The target is a thioredoxin family protein from Eubacterium.

Target sequence: MIKIIDCYTPWCVACKNTDVIMESIKDIYEKKVEIQKIDMDKHPEIAEKLGVRSVPAVFFIKNGEVQEAVYGVKLLEQYYEILEKLLVEENV

Starting antibody Fv, numbered sequentially along each chain: VH: EVQLVESGGVVVQPGGSLRLSCAASGFDFSKYKMSWVRQAPGKGLEWVSLIKKDGSEIYYADSVKGRFTISRDNSKNSLYLQMSSLRAEDTALYYCASSFYEPSGKKPILSVVWGKGTTVTVSS VL: DIQMTQSPSSLSASVGDRVTITCQASQVIDSFLNWYQQKPGKAPKLLIYDATRLATGVPSRFSGSGSGTDFTFTISSLQPEDIATYYCQQKYDTPYTFGPGTKVDIK

Folding the sequences together gives this model.
Amino acid sequence: MIKIIDCYTPWCVACKNTDVIMESIKDIYEKKVEIQKIDMDKHPEIAEKLGVRSVPAVFFIKNGEVQEAVYGVKLLEQYYEILEKLLVEENV
Amino acid sequence: EVQLVESGGVVVQPGGSLRLSCAASGFDFSKYKMSWVRQAPGKGLEWVSLIKKDGSEIYYADSVKGRFTISRDNSKNSLYLQMSSLRAEDTALYYCASSFYEPSGKKPILSVVWGKGTTVTVSS
Amino acid sequence: DIQMTQSPSSLSASVGDRVTITCQASQVIDSFLNWYQQKPGKAPKLLIYDATRLATGVPSRFSGSGSGTDFTFTISSLQPEDIATYYCQQKYDTPYTFGPGTKVDIK
């Protein structure tokens, strides 16, 4: 199970890109991924804890630890590569 | 084999009502969002409606909002479009469709499945 | 709603010609754009997704480019079987509007 923290604000135009991609990620991974969207305006304490300086920002959590972070506008393929890597148990 | 088959298209009077059906087979229907797309004779494609896999989110084109209702029955692998207050401009071939990404090596691949369509004619 | 336009509305070209169709969105849609081919009497077929990605089984003579608001679809060498109407569709926000279509014929 990979947890994704999707950091956004209501005024973030670029965050719409991430919203569209996250819908595709839900479809691809279904039960293997849990997506939690967090409004950084409402939760500045979480922004500070994760070190979020700008949105969109997406954090990938496995076993309670942040594994990867993605900032700004990205492509579906970039998210896909991260998740395929994290879902494969490789520690070499 | 993945297949979508629409049915229920007939000739109907303006102001009338009609229910279209779309039967799915060859895939797990309950996992996928479904859409209706229509095409008036000699015209282009028009997106009509979308329903997500559990029915939790539903969207409509402005031209049909308040008159059409999309629904699904996952136990019967069926998608529905209930149409009411029908107008001449609703005359069209109605397709059901599904789109989904699949894992494939280093990139996800989009697949789109269409039915053959069912014809609705609204004639005064 | 996001309005989609296509140019030209129709064209005729010879076998082997390069064909270019453009699609423009009324607002930025990043790369969330698909291209479909529809032959007479048939359901549409996905050719290009996410602006540039070739769908499974689609010949490499088809390609797409662009991002933002301006998109291009290209057939590098027109074949007789490519007679069809081509539609763009934005997948950025509902309603997922289509362009009006471009009819492609052989001279």
């Amino acid at each position: 199970m990979i947890k994704i923290i999707d950091c956004y604000t209501p005024w973030c135009v670029a965050c719409k890109n991430t919203d569209v991609i996250m819908e595709s990620i839900k479809d691809i991974y279904e039960k293997k991924v849990e997506i939690q969207k967090i409004d950084m305006d409402k939760h500045p304490e979480i922004a500070e804890k994760l070190g979020v300086r700008s949105v969109p920002a997406v954090f990938f959590i496995k076993n309670g630890e942040v594994q990867e972070a993605v900032y700004g506008v990205k492509l579906l393929e970039q998210y896909y590569e991260i998740l395929e890597k994290l879902l494969v148990e490789e520690n070499v | 084999e993945v297949q979508l088959v629409e049915s229920g298209g007939v000739v109907v009077q303006p102001g009338g009502s009609l229910r279209l059906s779309c039967a799915a087979s060859g895939f797990d229907f309950s996992k996928y969002k479904m859409s209706w797309v229509r095409q008036a004779p000699g015209k282009g494609l028009e997106w009509v409606s979308l329903i997500k896999k559990d029915g939790s989110e539903i969207y409509y084109a402005d031209s049909v909002k308040g008159r059409f209702t999309i629904s699904r029955d996952n136990s019967k692998n069926s998608l529905y479009l209930q149409m009411s207050s029908l107008r001449a401009e609703d005359t069209a071939l109605y397709y059901c469709a599904s789109s989904f990404y699949e894992p494939s090596g280093k990139k996800p691949i989009l697949s789109v499945v269409w039915g053959k369509g069912t014809t609705v004619t609204v004639s005064s | 709603d996001i309005q989609m336009t296509q140019s030209p509305s129709s064209l005729s070209a010879s076998v082997g010609d390069r064909v270019t169709i453009t699609c423009q969105a009324s607002q930025v849609i990043d790369s969330f754009l698909n291209w479909y081919q529809q032959k007479p009497g048939k359901a549409p077929k996905l050719l290009i997704y996410d602006a540039t990605r070739l769908a499974t089984g689609v010949p490499s003579r088809f390609s797409g480019s662009g991002s933002g608001t301006d998109f291009t679809f290209t057939i590098s060498s027109l074949q007789p079987e490519d007679i069809a109407t081509y539609y763009c569709q934005q997948k950025y926000d509902t309603p997922y509007t289509f362009g009006p279509g471009t009819k492609v014929d052989i001279k």

All structures and binding changes described here are computed predictions, not experimental observations.

## Mutant 1: heavy 33 and 101

What happens when the heavy chain takes K to S at position 33, in CDR-H1, and Y to R at position 101, in CDR-H3? Predicted affinity decreases sharply from that of the starting design, and the mutant cannot be placed reliably on the target.

Originally, heavy K33 forms a salt bridge with target D27, and heavy Y101 lies against target S24, I28 and L76. Serine cannot supply the charge, while arginine brings one to a largely hydrophobic patch. Either could do harm, and their effects cannot be separated. The starting sequence remains the working design, against which each mutant is compared.

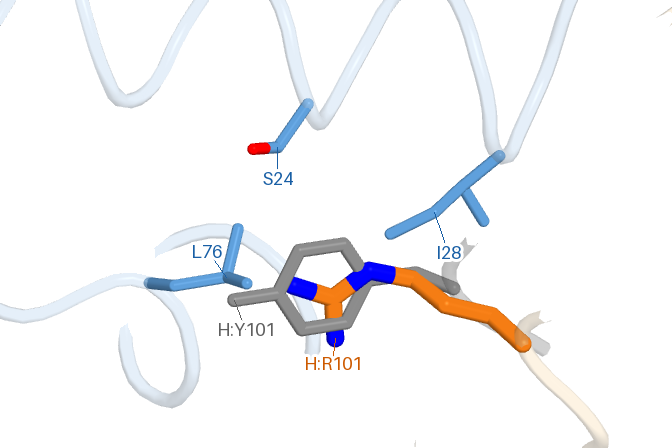
Heavy Y to R at position 101, overlaid on the earlier pose near target S24, I28 and L76, with the old side chain gray, the new one orange and target residues blue. Only one of the repeated predictions is pictured each time, with dashes for its possible hydrogen bonds; some don't hold up in repeat predictions, and the text doesn't count them.

## Mutant 2: heavy 101 and 103

How does CDR-H3 respond to Y to K at position 101 together with P to Y at position 103? There is a large decrease in predicted affinity, with no dependable binding geometry.

Lysine again puts a charge where a ring met target I28 and L76. Meanwhile, replacing heavy P103, which touches target I28, adds bulk and frees the loop's backbone. Neither edit can be blamed individually, and neither is kept.

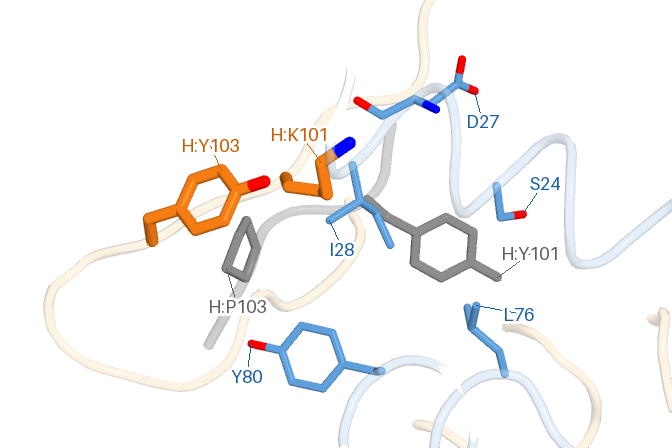
Heavy Y to K at position 101 and P to Y at position 103, overlaid on the earlier pose beside target S24, D27, I28, L76 and Y80.

## Mutant 3: light 30

What follows from D to N at position 30 of the light chain, in CDR-L1? Predicted affinity decreases steeply, and the mutant's placement is uncertain.

Light D30 makes a hydrogen bond with N17, on a target helix. Asparagine is nearly the same size and can also form hydrogen bonds, but it is neutral and trades an acceptor oxygen for a donor group. The result suggests that the carboxylate itself matters, so D30 stays.

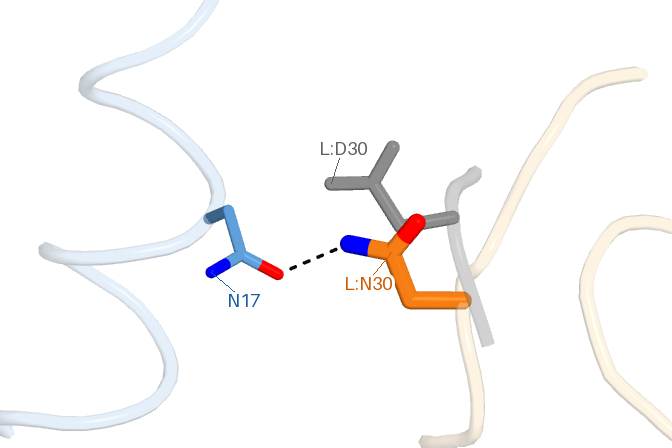
Light D to N at position 30, with target N17.

## Mutant 4: light 31

Next door in CDR-L1, what does S to I at position 31 do? It greatly decreases predicted affinity and leaves no trustworthy model of the complex.

Light S31 has no consistent contact with the target, so no lost interaction explains this. A larger, branched side chain may be hard to accommodate as the antibody currently sits. The working design keeps its serine.

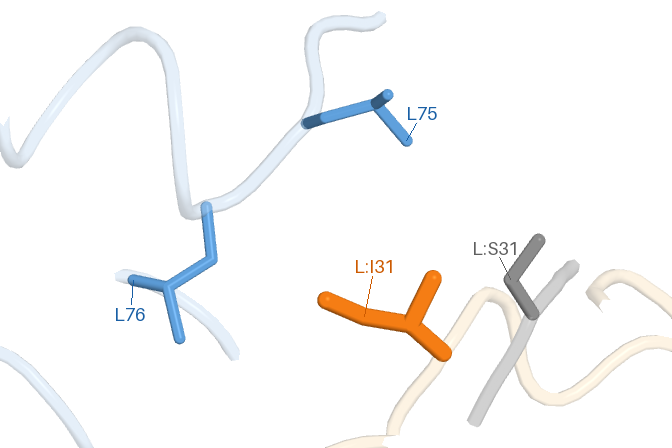
Light S to I at position 31, near target L75 and L76.

## Mutant 5: light 32

What is the effect of F to L at position 32, also in CDR-L1? A large decrease in affinity is predicted, and the way the partners meet becomes unclear.

Light F32 rests on target N17, V20 and I21 along a helix. Leucine is still hydrophobic, but it is smaller and lacks a flat face. Hydrophobicity alone therefore seems insufficient to cover this surface, and the edit is dropped.

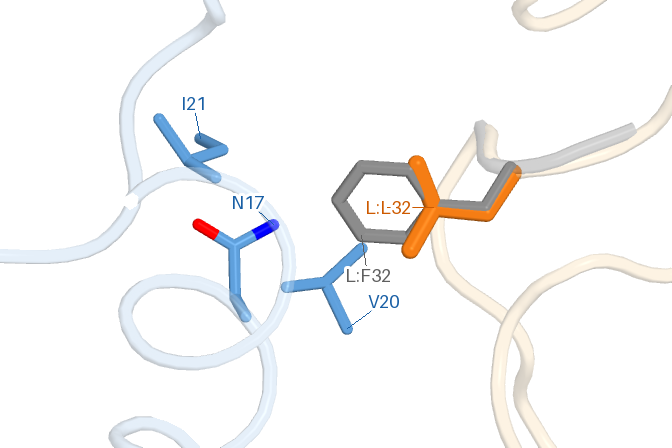
Light F to L at position 32, overlaid on the earlier pose with target N17, V20 and I21.

## Mutant 6: heavy 102 and light 30

Suppose E to F at position 102, in CDR-H3, accompanies D to N at position 30 of the light chain: what then? Predicted affinity again decreases heavily, without a credible docking arrangement.

Heavy E102 has no lasting target contact, whereas light D30 is the hydrogen-bond partner of target N17. The light edit was enough to cause such a decrease in mutant 3. All this adds is that heavy F102 does not compensate, and both edits are set aside.

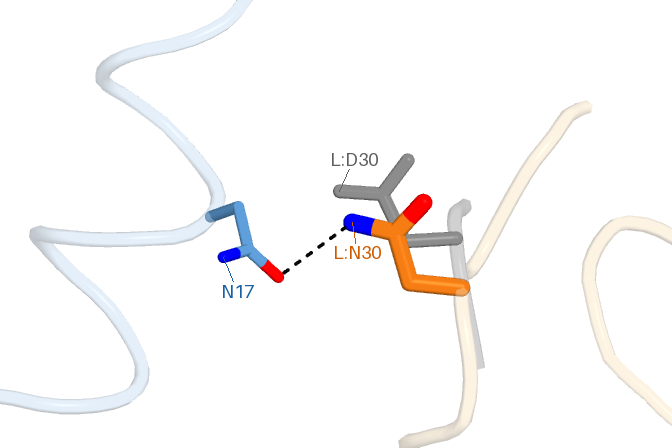
Light D to N at position 30, shown beside target N17.

## Mutant 7: heavy 105

What comes of G to E at position 105, within CDR-H3? The predicted affinity decreases by a wide margin, and no reliable pose emerges.

Heavy G105 forms a hydrogen bond to target Y80 through its backbone. Glutamate has the same backbone groups, but cannot easily adopt all the conformations open to glycine, so it may distort the loop. Its negative charge could also be unwelcome on this acidic target. Glycine is retained.

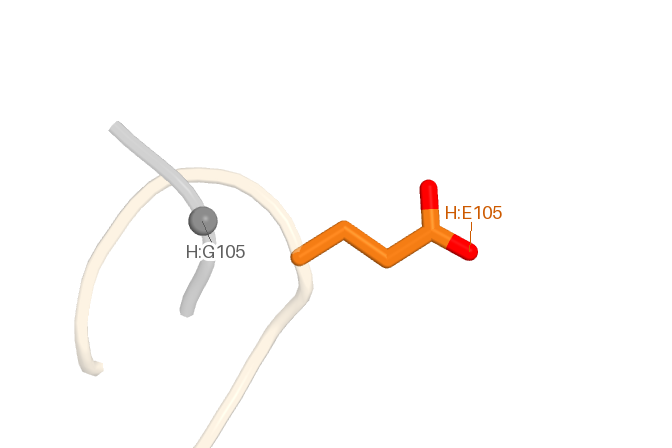
Heavy G to E at position 105, with no target residue near enough to be drawn.

## Mutant 8: heavy 100

How does the design fare with F to K at position 100, early in CDR-H3? Predicted affinity increases.

Heavy F100 makes no steady contact with the target. The lysine reaches target D27, lying against it and donating a hydrogen bond to its backbone. A long, flexible, positive side chain plausibly suits this helix end, where target D27 and E30 both carry negative charge. This mutant becomes the working design.

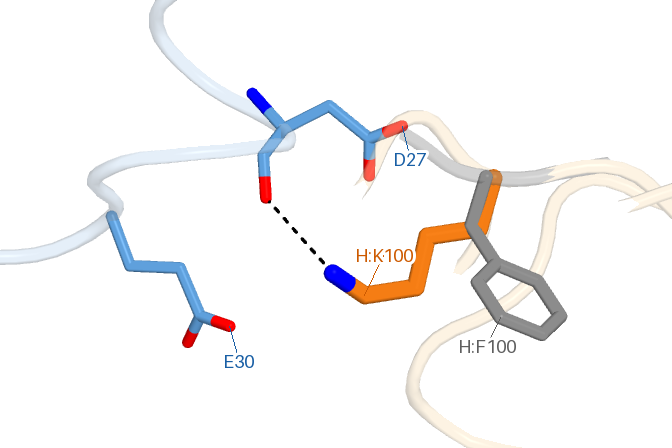
Heavy F to K at position 100, with target D27 and E30.

## Mutant 9: light 92

What does Y to F at position 92, in CDR-L3, change? Predicted affinity stays about level.

Light Y92 leans against target K16, and phenylalanine does the same. The ring appears to provide the contact, with little contribution from the hydroxyl. The working design is left as it is.

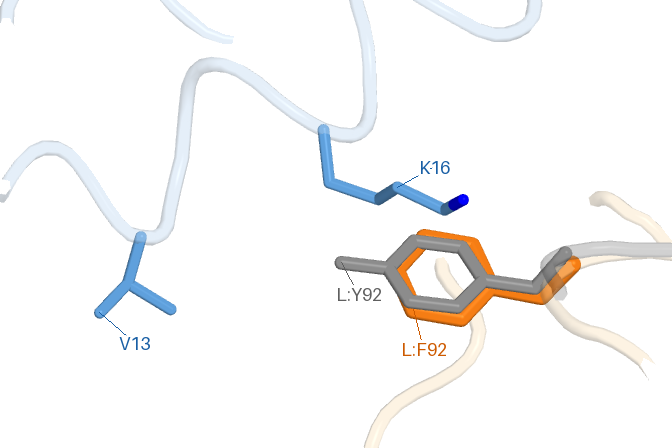
Light Y to F at position 92, near target V13 and K16.

## Mutant 10: light 32

Back in CDR-L1, what results from F to T at position 32? Predicted affinity decreases drastically, and the antibody's position on the target is unresolved.

Threonine is short and partly polar, so it is unlikely to span target N17, V20 and I21 as the ring does. Together with the leucine in mutant 5, this points to a need for a broad hydrophobic side chain. Light F32 remains.

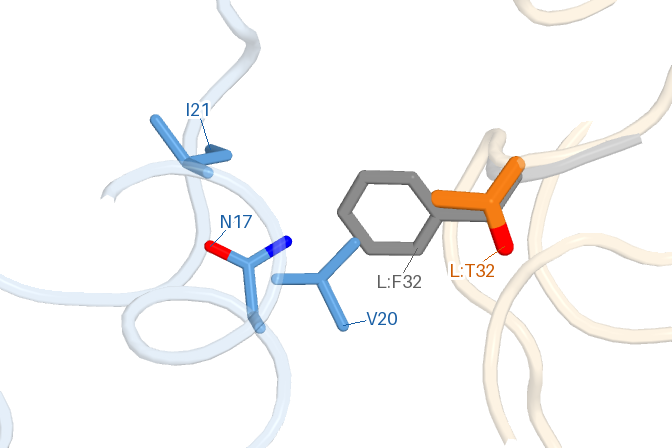
Light F to T at position 32, overlaid on the earlier pose by target N17, V20 and I21.

## Mutant 11: heavy 52

What happens with K to R at position 52, in CDR-H2? The prediction is for essentially unchanged affinity.

Heavy K52 forms a salt bridge with target E23, while arginine only grazes that residue. Perhaps this particular bridge contributes little, or a positive charge nearby serves almost as well. The edit is not adopted.

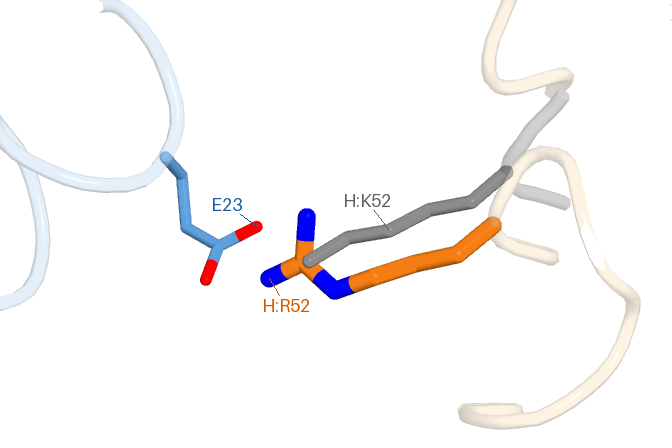
Heavy K to R at position 52, with target E23.

## Mutant 12: heavy 103 and light 92

What does heavy P to Y at position 103 do alongside light Y to F at position 92? The pair increases predicted affinity.

The antibody shifts on the target. Heavy P103 touched target I28 and Y80, whereas the tyrosine extends to Y29, K32 and L87, whose ring and aliphatic portions offer a suitable surface for an aromatic side chain. At light position 92, contact moves from target K16 to N17 and V20.

Other contacts rearrange too. Heavy K53 and K107 gain salt bridges with target E30 and E84, respectively, and heavy P108 meets target Y29. The bridges from heavy K31 to target E30 and heavy K52 to target E23 disappear, as does the hydrogen bond from heavy K100 to the target D27 backbone.

Light F92 alone was neutral in mutant 9, which points to heavy Y103 as the deciding addition, though it may depend on F92. Unlike in mutant 2, it is here accompanied by heavy Y101 and K100. Both edits enter the working design.

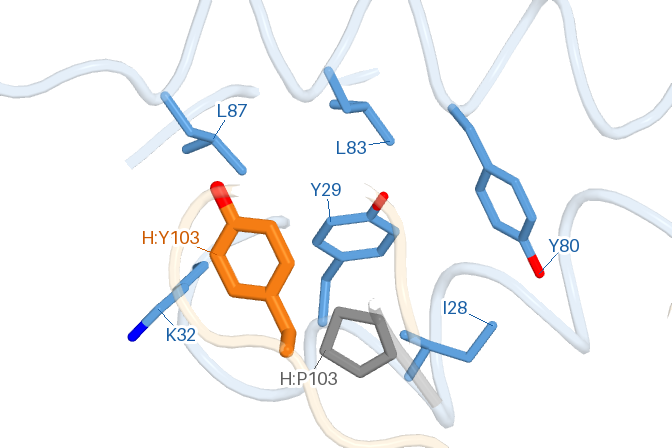
Heavy P to Y at position 103, among target I28, Y29, K32, Y80, L83 and L87.

## Mutant 13: heavy 101 and 103

How do Y to F at position 101 and Y to I at position 103 play out in CDR-H3? Together they decrease predicted affinity substantially.

Heavy Y101 touched target I28, and phenylalanine contacts S24, I28 and L76. Isoleucine at heavy 103 sits on target I28 and Y80, giving up Y29, K32 and L87. Heavy K52 regains its bridge to target E23, and light D93 meets target K16. However, contacts are lost between heavy K107 and target E77, heavy P108 and target Y29, and light D30 and target N17.

The pattern resembles the earlier pose, suggesting that the tyrosines support the shifted one, although their roles cannot be disentangled. Both tyrosines stay.

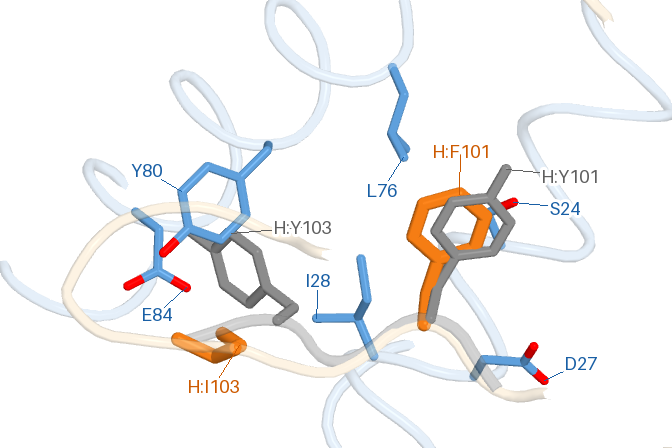
Heavy Y to F at position 101 and Y to I at position 103, with the previous binder overlaid on the new pose near target S24, D27, I28, L76, Y80 and E84.

## Mutant 14: light 31

What does light S to I at position 31 do in the present working design? This time, predicted affinity increases.

Light S31 only brushes target L75. Isoleucine lies against L75, L76 and E77, where a loop leads into a helix, and the leucines give it hydrophobic partners. The gain comes despite losing a salt bridge from heavy K53 to target D27 and a contact from light D50 to target L76.

The same edit was strongly unfavorable in mutant 4. The intervening edits and shift in pose have probably positioned light 31 to use the extra bulk. Light I31 is carried forward.

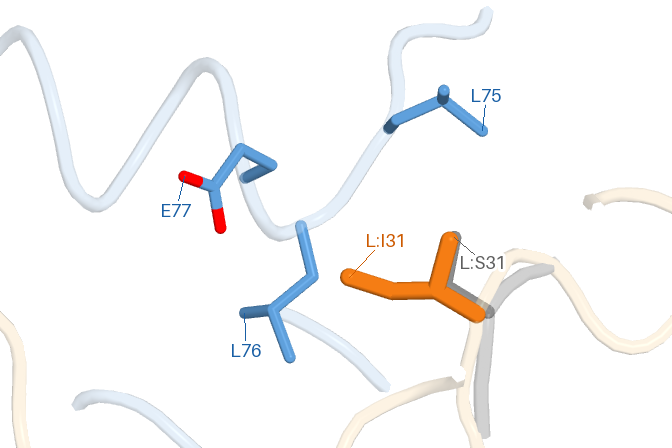
Light S to I at position 31, beside target L75, L76 and E77.

## Mutant 15: heavy 102

On its own, what does E to F at position 102 of CDR-H3 do? Predicted affinity hardly moves.

Neither glutamate nor phenylalanine makes a persistent target contact. Even a drastic change in chemistry seems to matter little for a side chain that stays out of the interface. The working design keeps heavy E102.

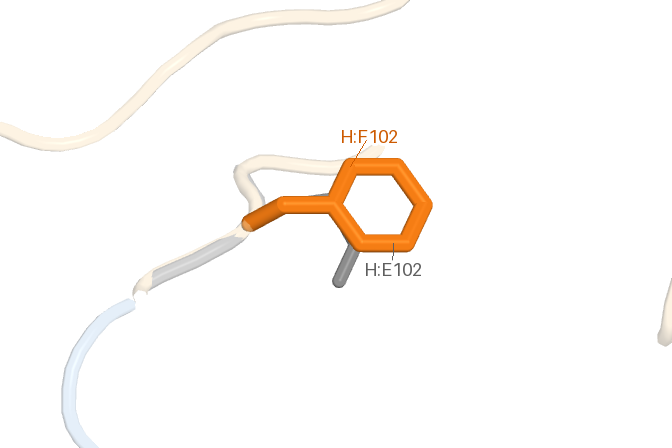
Heavy E to F at position 102, with no target residue within drawing range.

## Mutant 16: light 50

What is the result of D to K at position 50, in CDR-L2? Predicted affinity undergoes a major decrease, and the complex cannot be modelled with confidence.

Light D50 accepts a hydrogen bond from target Y80. Lysine is longer, oppositely charged and unable to stand in as an acceptor. Even on an acidic target, the local partner apparently matters more than overall charge. The aspartate is kept.

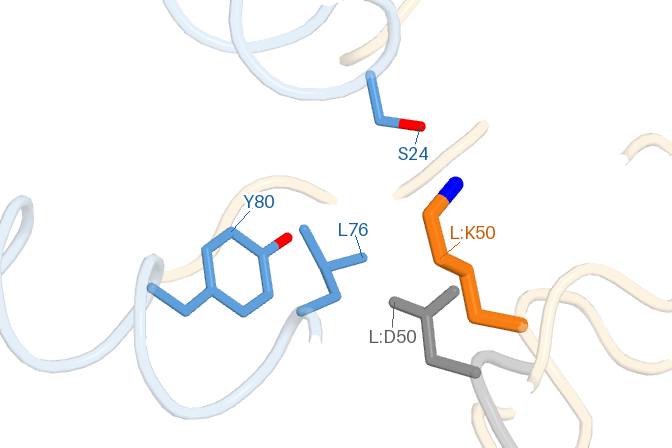
Light D to K at position 50, near target S24, L76 and Y80.

## Mutant 17: light 31

How does I to H at position 31 of CDR-L1 compare? It brings a steep decrease in predicted affinity.

Isoleucine contacts target L75, L76 and E77, but histidine retains only L75. Light D30 also loses touch with target L75, and heavy K107 loses both its contact with target Y80 and its salt bridge with E84. A flat, polar ring probably fits the leucines less well, with effects that spread to the heavy chain. Light I31 stays.

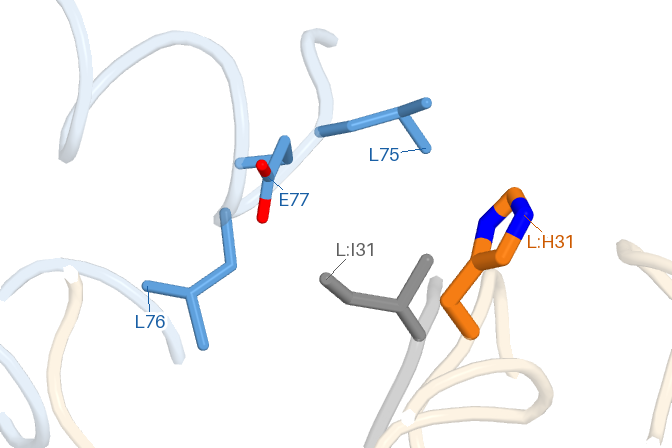
Light I to H at position 31, with target L75, L76 and E77.

## Mutant 18: light 32

What about F to Q at position 32 of CDR-L1? Predicted affinity decreases greatly.

Light F32 now covers target V20, I21, S24 and L76. Glutamine keeps L76 and forms a hydrogen bond with S24, but abandons V20 and I21. Light D30 gains contact with target L76 while losing its hydrogen bond to N17, and heavy K33 gains a bridge to target D27. The new interactions seem not to repay the lost hydrophobic cover, consistent with mutants 5 and 10. The edit is discarded.

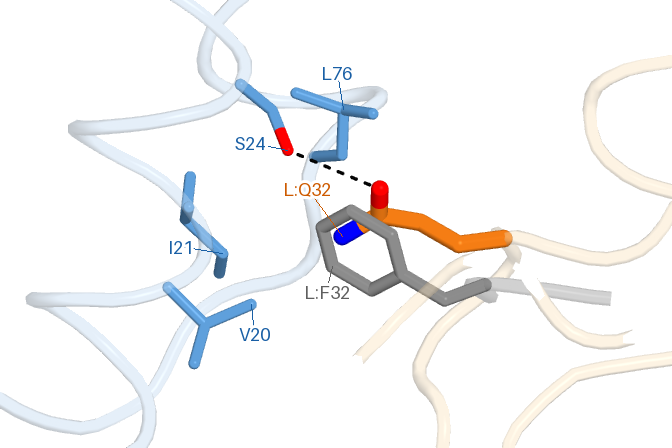
Light F to Q at position 32, with target V20, I21, S24 and L76.

## What the predictions favor

The best design overall is mutant 14, with a confidently modelled interface and far higher predicted affinity than the start. It carries heavy F to K at position 100 and P to Y at position 103, plus light S to I at position 31 and Y to F at position 92.

Final sequence: VH: EVQLVESGGVVVQPGGSLRLSCAASGFDFSKYKMSWVRQAPGKGLEWVSLIKKDGSEIYYADSVKGRFTISRDNSKNSLYLQMSSLRAEDTALYYCASSKYEYSGKKPILSVVWGKGTTVTVSS VL: DIQMTQSPSSLSASVGDRVTITCQASQVIDIFLNWYQQKPGKAPKLLIYDATRLATGVPSRFSGSGSGTDFTFTISSLQPEDIATYYCQQKFDTPYTFGPGTKVDIK

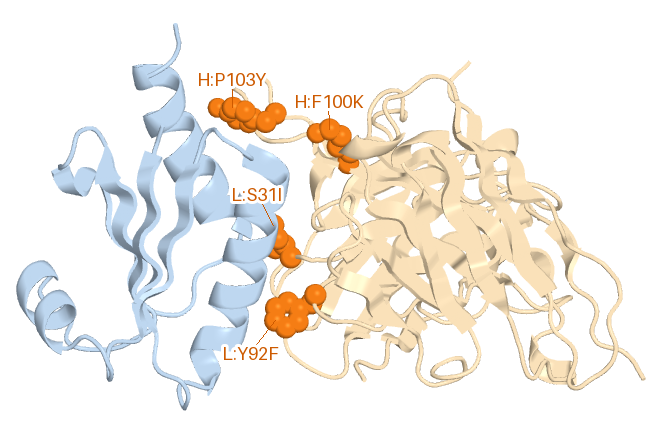
The whole final complex, with the target pale blue, the binder pale orange and side chains that differ from the start as orange spheres.

The predictions favor broad hydrophobic cover of the target's helices. Light F32 needs its aromatic ring over target V20, I21, S24 and L76, and light I31 suits target L75 and L76 once the pose has shifted. Heavy Y101 and P108 meet target I28, while heavy Y103 reaches Y29, K32 and L87. Light 92 accepted either tyrosine or phenylalanine in the earlier pose.

Around this core, the models pair lysines and arginine with target acids: heavy K52 with E23 and D27, heavy K53 and K100 with E30, heavy K107 with E77 and E84, and light R53 with E77. They also favor aspartates at light 30 and 50 for hydrogen bonds to target N17 and Y80, while light D93 bridges to target K16. Heavy E57 remains near the like-charged target E23, a possible repulsion that is untested.

The predictions argue against smaller or polar replacements for light F32, histidine at light 31, removing the carboxylate at light 30 or 50, and glutamate at heavy 105. Positive charge at heavy 101 is suspect, though it appears only in paired edits. Above all, they favor choosing a side chain for the pose at hand, since the same edit can decrease predicted affinity in one background and increase it in another.